Designing a minibinder for a cell wall hydrolase from Eubacteriales

Target sequence: MVQVEGSDTWLTQEEYEQMCKERDAYKAAEQAEEQSYYNAILQSTETPVPTTTAAIGSLDWDADDSYRLAKIAMAEAEGEDTEGKALVILVVLNRVWSDDFPDTIEGVITEDTQFAAYENGRYDRVEPDADCYLALEMVQVEHWDESRGATYFERTTDETTWHNTTLKKLFTHGNHTFYTEE

Starting binder sequence: MTEEQRRRREASLRFLERLFAEMEAAGLNVINLSDATVEALRQRMEAKFDAAGLEYFESPVFAR

The two are predicted to dock like this:
């Protein structure tokens, strides 16, 4: 029997081994699915394949995008309350819907110079926690949106910054100030 | 925040915290698990919450 640390859950050796096999099978299936997608494109027609996808329906996205949003919330807003994390998530989503930014969640998060935590490697190193996923539920289930359309934020500071000299301030929440373009 | 929003958030956080604690203890990450395995883990946690009389809600954040 294998006990899950910090839990009353016990797994038999067989159950544990099955979960490990499933993890490995999941990774392999993901790779095969990607390959099948490219093969289908090559067989159907020769068109430029944009790196952008259709805009994610309103607040509907898949589990991979949920993970990405939870990761950026952890990377940028770990010390903030749940609403502060939800506001970072909303900045990403507001950008996805804007013509001025990439139209995928991954594209927005990975855009050069846009997120310090992505640029310095923190995004890659963090794992989101329950509070990050609660923030995501607030946005997706409650339709909570107090972002006022913000597309930028920075840690609140008295120093002069590109943000506070170039953009329109909307509000402050926790340790962050949120902005939009003029 | 309404009282209903507070109740839902408290219940959801309690459920998510327990679920993530079990995944972490097993060395599992939700992104690497099949839908069937995630569903099985969720159902085990729901059974524990049912037995304890604790409230929880269906959540789309793990849907594929």
């Amino acid at each position: 029997m294998v006990q899950v640390e910090g839990s009353d859950t016990w797994l038999t050796q067989e159950e544990y081994e099955q979960m490990c096999k499933e993890r490995d099978a999941y990774k392999a299936a993901e790779q095969a699915e990607e390959q099948s997608y490219y093969n289908a494109i090559l067989q159907s027609t020769e068109t430029p394949v944009p790196t952008t996808t259709a805009a994610i329906g309103s607040l509907d996205w898949d589990a991979d995008d949920s993970y990405r949003l939870a990761k950026i919330a952890m990377a940028e807003a770990e010390g903030e309350d749940t609403e502060g994390k939800a506001l970072v998530i909303l900045v990403v989503l507001n950008r996805v819907w804007s013509d001025d930014f990439p139209d995928t969640i991954e594209g927005v998060i990975t855009e050069d110079t846009q997120f310090a935590a992505y640029e310095n490697g923190r995004y890659d190193r963090v794992e989101p926690d329950a509070d990050c996923y609660l923030a995501l539920e607030m946005v997706q289930v409650e339709h909570w949106d107090e972002s006022r359309g913000a597309t930028y934020f920075e840690r609140t500071t008295d120093e002069t910054t590109w943000h506070n000299t170039t953009l329109k301030k909307l509000f402050t929440h926790g340790n962050h100030t949120f902005y939009t373009e003029e | 925040m309404t009282e209903e929003q507070r109740r839902r958030r408290e219940a959801s956080l309690r459920f998510l915290e327990r679920l993530f604690a079990e995944m972490e203890a097993a060395g599992l990450n939700v992104i690497n698990l099949s839908d069937a395995t995630v569903e099985a883990l969720r159902q085990r946690m729901e059974a524990k919450f049912d037995a304890a009389g604790l409230e929880y809600f269906e959540s789309p954040v793990f849907a594929r």

All structures and binding effects described here come from computation, not measurement, and may be mistaken.

1. The first variant carries I31F. Binder I31 lies in a loop and rests against target D64 and Y67. This substitution is predicted to underperform the parent sequence, at this point the starting binder, by a wide margin. No reliable binding arrangement emerges, so there are no new contacts to inspect. Phenylalanine is hydrophobic like isoleucine, but its ring is larger and rigid, and it may not fit beside Y67.

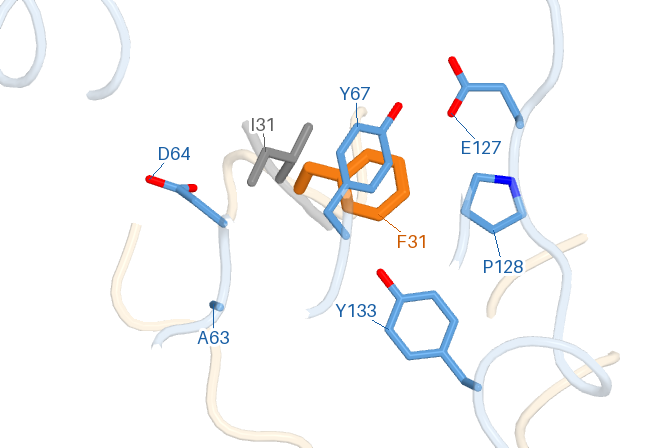
I31F near target D64, Y67 and Y133, with the old side chain in gray, the new one in orange and target residues in blue. Here and below, any dashes link polar atoms that lie close in one sampled model; a bond that most other predictions lack is treated as absent in the text.

2. E58D shortens an acidic side chain in a binder loop, where E58 has no lasting contact with the target. With E58D, the modelled complex seems about as tightly bound as before. The binder shifts, but D58 also stays clear of the target. Keeping the charge at a position outside the interface probably changes little. The parent sequence is retained.

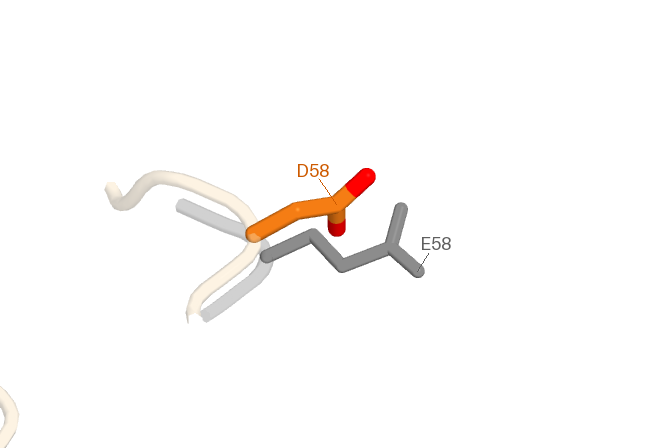
E58D, with no target residue close enough to be drawn.

3. R44I replaces an arginine in the binder's second helix that makes no consistent target contact. Following R44I, the complex shows severely impaired predicted binding, and the binder cannot be placed with confidence. The parent's contacts do not explain this. One possibility is that isoleucine, which branches at its β-carbon and favors helices less than arginine, unsettles the helix.

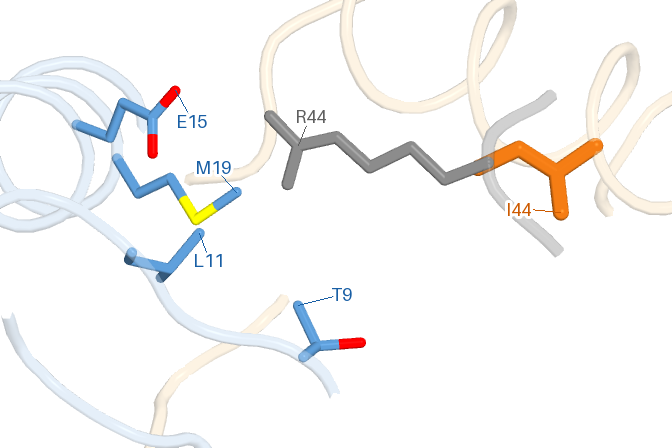
R44I near target T9, L11, E15 and M19.

4. L41K puts a positive charge in the same helix, at a leucine that also lacks steady contact with the target. The variant is predicted to fall far below the parent sequence and has no dependable docked position. Again, no lost contact accounts for the result. The leucine may help hold the binder's own fold together, a job for which lysine is poorly suited.

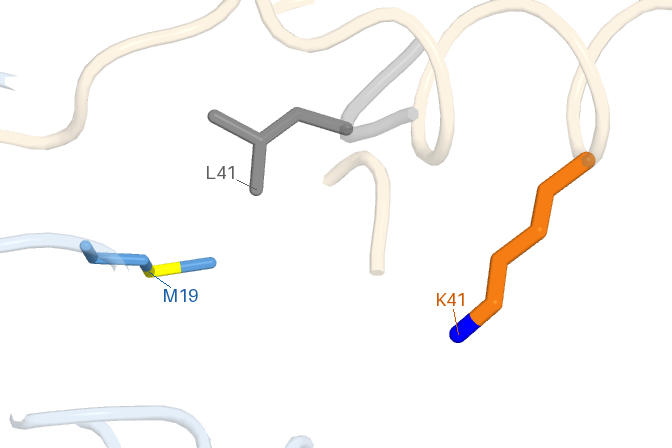
L41K near target M19.

5. R64I changes the binder's last residue, which only grazes target A63. With R64I, the complex seems more loosely bound in the prediction. The binder moves, and I64 brushes target A54, W61 and A63 without settling against any of them. A hydrophobic side chain at an exposed chain end probably offers little unless it can be buried. The substitution is dropped.

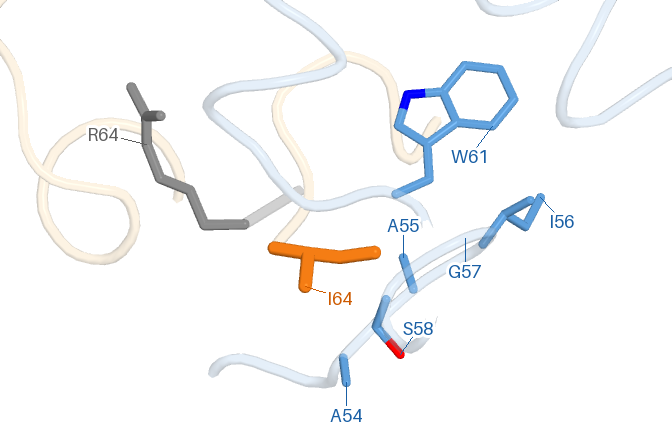
R64I near target A54 through S58 and W61.

6. R9V alters the binder's first helix. R9 forms salt bridges with target E83 and E142 and lies against L134, M138 and E142. Following R9V, computed binding is greatly impaired, with no credible arrangement of the two chains. Arginine can do two jobs here, covering nonpolar surface with its long stem while its charged tip reaches acidic residues. Valine has neither the length nor the charge, which likely explains the loss.

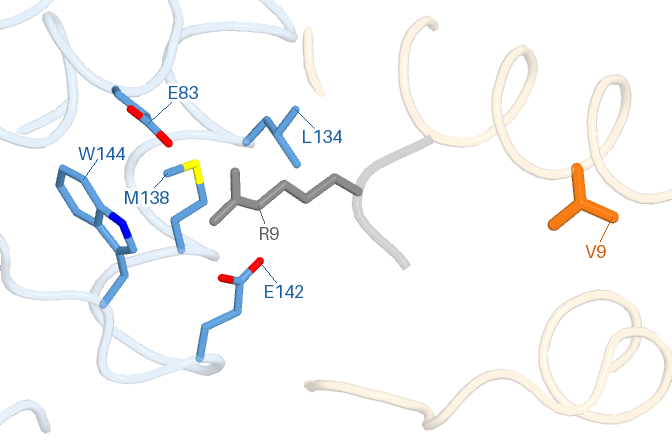
R9V near target E83, L134, M138 and E142.

7. S59W introduces a large aromatic side chain at a binder loop serine that hydrogen-bonds to target E137. It is predicted to underperform the parent sequence. W59 lies against target Y133 and E137, and binder T37 picks up target I41, but the hydrogen bond disappears. As the binder shifts, its P60 loses target Q140 and its V61 loses target E137. The added bulk appears to disturb the loop more than the new packing can repay, so the serine stays.

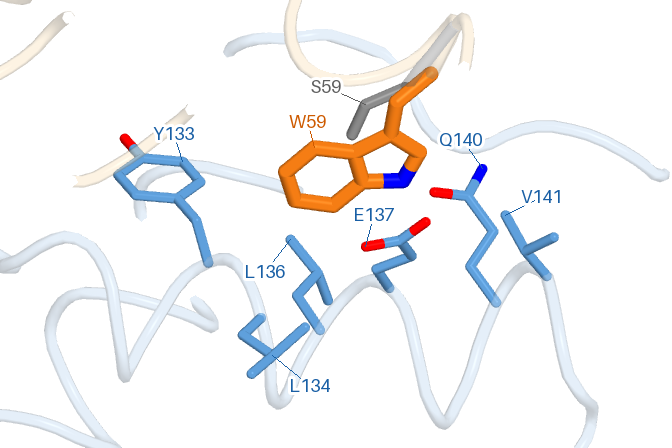
S59W near target Y133, E137, Q140 and V141.

8. A25E adds a negative charge to the first helix, where binder A25 has no regular partner on the target. With A25E, the predicted complex seems roughly as tightly bound as the parent's. The binder's position changes, yet E25 finds no partner either. The side chain probably faces solvent, where glutamate is easily accommodated. It is not carried forward.

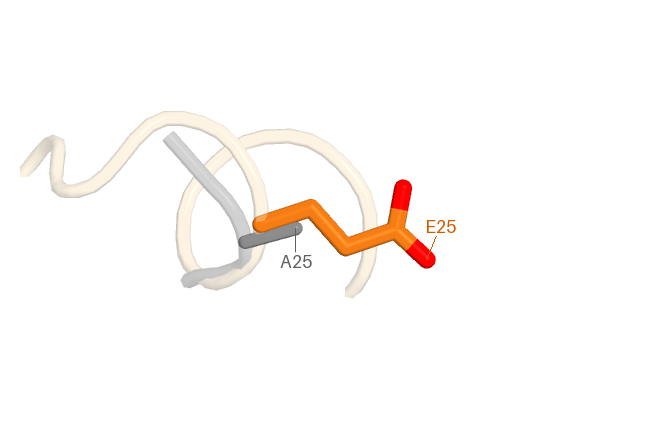
A25E, with no target residue within drawing range.

9. F62D changes a phenylalanine in the binder's final loop that sits against target Y133. Following F62D, the complex shows much weaker predicted binding, and no trustworthy placement is found. Aspartate cannot reproduce the packing of an aromatic ring. Its charge may also be unwelcome so close to the target's acidic residues.

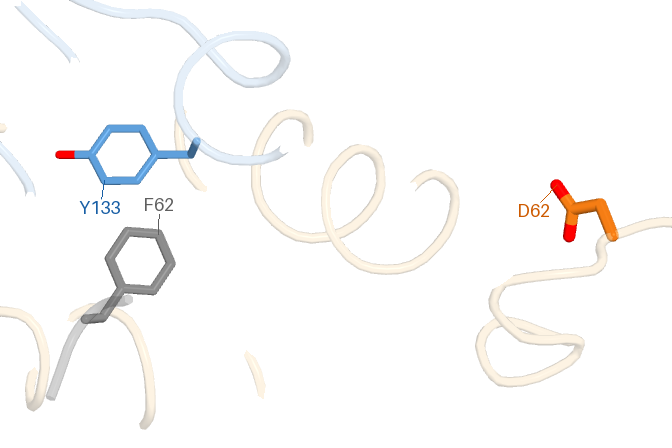
F62D beside target Y133.

10. I31M returns to the binder loop residue that rests on target D64 and Y67. This variant is predicted to outperform the parent sequence by a wide margin. M31 keeps the contact with Y67, though not with D64. Elsewhere, binder L28 and L41 now pack against target Y38, and binder R44 forms a salt bridge with target E33. Methionine is unbranched and flexible, so it may adapt to this site better than either isoleucine or phenylalanine and let other parts of the binder reach the target. The I31M variant becomes the parent sequence.

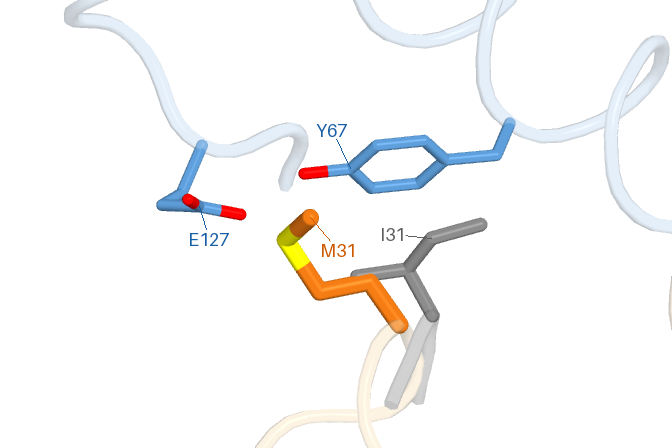
I31M near target Y67 and E127.

11. Y56F removes the hydroxyl from a binder loop tyrosine that has no persistent target contact. With Y56F, the complex seems far more loosely bound in the model, which gives no convincing position for the binder. The interface contacts offer no explanation. The hydroxyl might support the loop through a hydrogen bond within the binder, but that is conjecture.

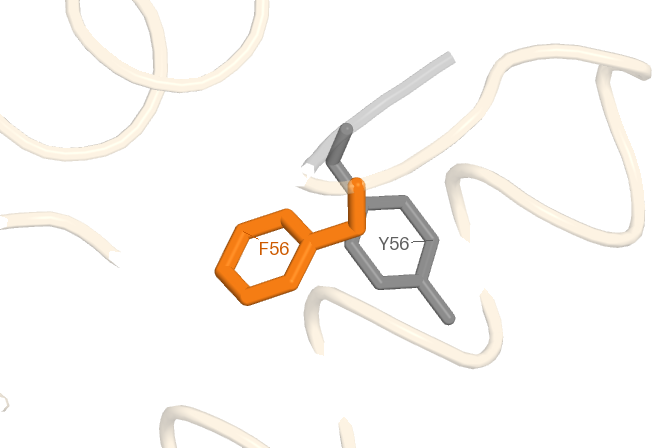
Y56F, with no target residue near enough to appear.

12. L13I exchanges one isomer for another in the first helix, where binder L13 fits against target A130 and L134. Following L13I, predicted binding is sharply impaired, and the chains have no well-defined arrangement. Size and hydrophobicity hardly change, so shape is the likely cause. Moving the branch next to the backbone may spoil a close fit or strain the helix.

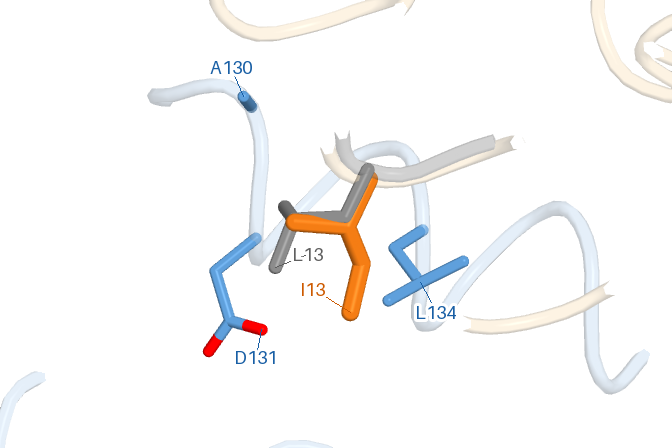
L13I near target A130, D131 and L134.

13. N29H changes a binder loop asparagine that, in the current parent, makes only a glancing contact with target E127. The variant is predicted to outperform the parent sequence. H29 hydrogen-bonds to target Y67 and E127 and also packs against Y67. The binder shifts, bringing its M31 onto target A63 and its P60 onto target E137. Binder L28 and L41 leave target Y38, and binder K48 loses a salt bridge with target E34. Histidine's ring combines a flat surface with hydrogen-bonding nitrogens, which seems to suit a tyrosine and glutamate pair well enough to outweigh those losses. The parent sequence now carries N29H/I31M.

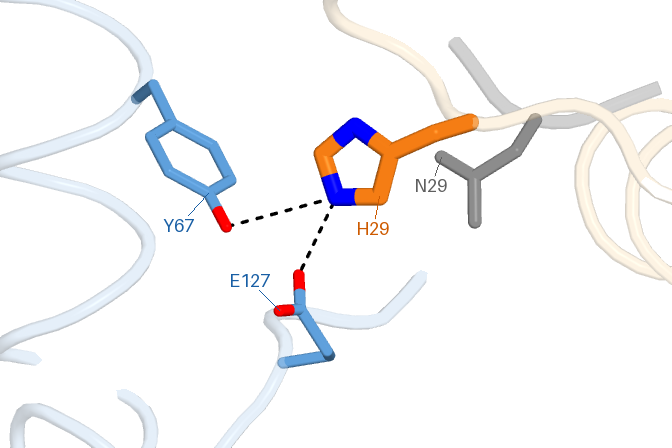
N29H beside target Y67 and E127.

14. K48Q neutralizes a lysine in the binder's second helix that now forms a salt bridge with target E33. With K48Q, the predicted complex seems more tightly bound. Q48 has no stable target contact, and the binder moves again. The local contacts do not explain the gain, although giving up the salt bridge may free the helix to settle in a more favorable place. K48Q joins the parent sequence.

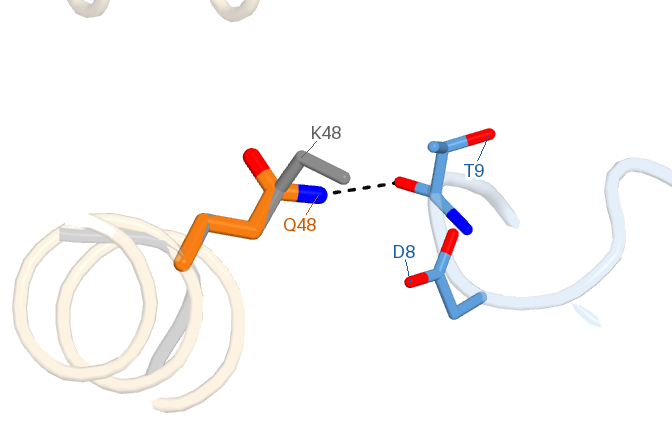
K48Q near target D8 and T9.

15. F57R replaces a binder loop phenylalanine that leans on target V141. Following F57R, the complex shows essentially unchanged predicted binding. R57 still packs against V141, and after a shift, binder A63 meets target A63. Arginine's nonpolar stem can apparently stand in for the ring here. The parent sequence keeps F57.

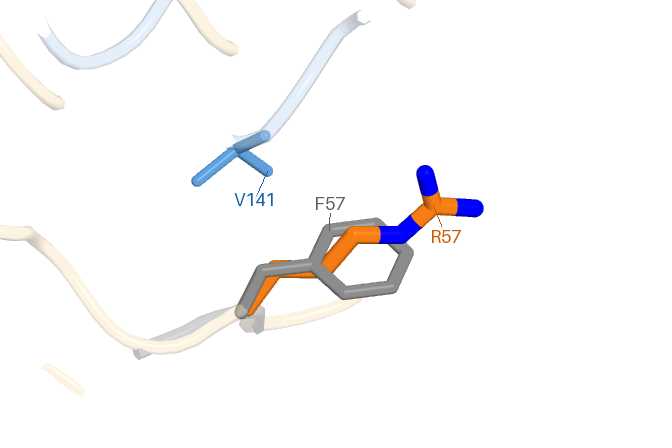
F57R beside target V141.

The best design overall is N29H/I31M/K48Q. It is predicted to bind far better than the starting binder, and its interface is modelled with confidence.

Final binder sequence: MTEEQRRRREASLRFLERLFAEMEAAGLHVMNLSDATVEALRQRMEAQFDAAGLEYFESPVFAR

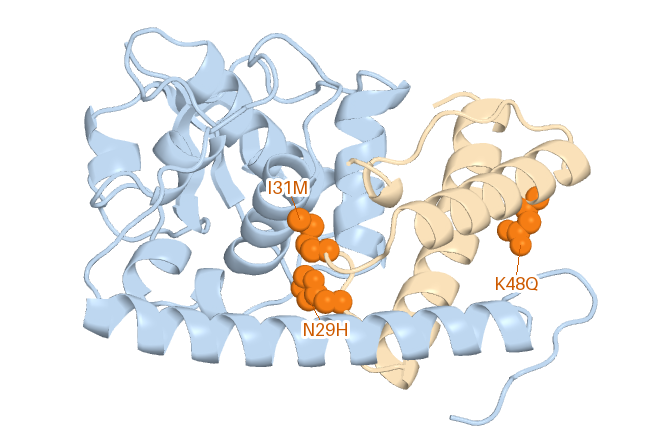
The final complex, with the target in pale blue, the binder in pale orange and the side chains that differ from the start as orange spheres.

The predictions favor a binder that covers target A130, Y133 and L134 with hydrophobic side chains, here L13, L16 and F20 of the first helix. At binder position 13, leucine is preferred to isoleucine. Position 9 appears to need a long, positive side chain that can lie across target L134 and M138 and reach E142. Around target Y67, the predictions favor flexible methionine at binder position 31 and histidine at 29, which also engages target E127.

In the binder's final loop, P60 and V61 cover target L136, E137 and Y133, while position 57 accepts phenylalanine or arginine against target V141. Neutral glutamine is favored over lysine at binder position 48. The final model also places binder F15, R18, L19 and R44 on target W10, pairs R44 with target E15, and hydrogen-bonds binder S34 and T37 to target E22, though no variant tests these particular contacts.

The predictions argue against bulky aromatic rings at binder positions 31 and 59, aspartate at 62 and isoleucine at 64. They also favor keeping binder L41, R44 and Y56, each of which proves sensitive to substitution even when it has no steady contact with the target.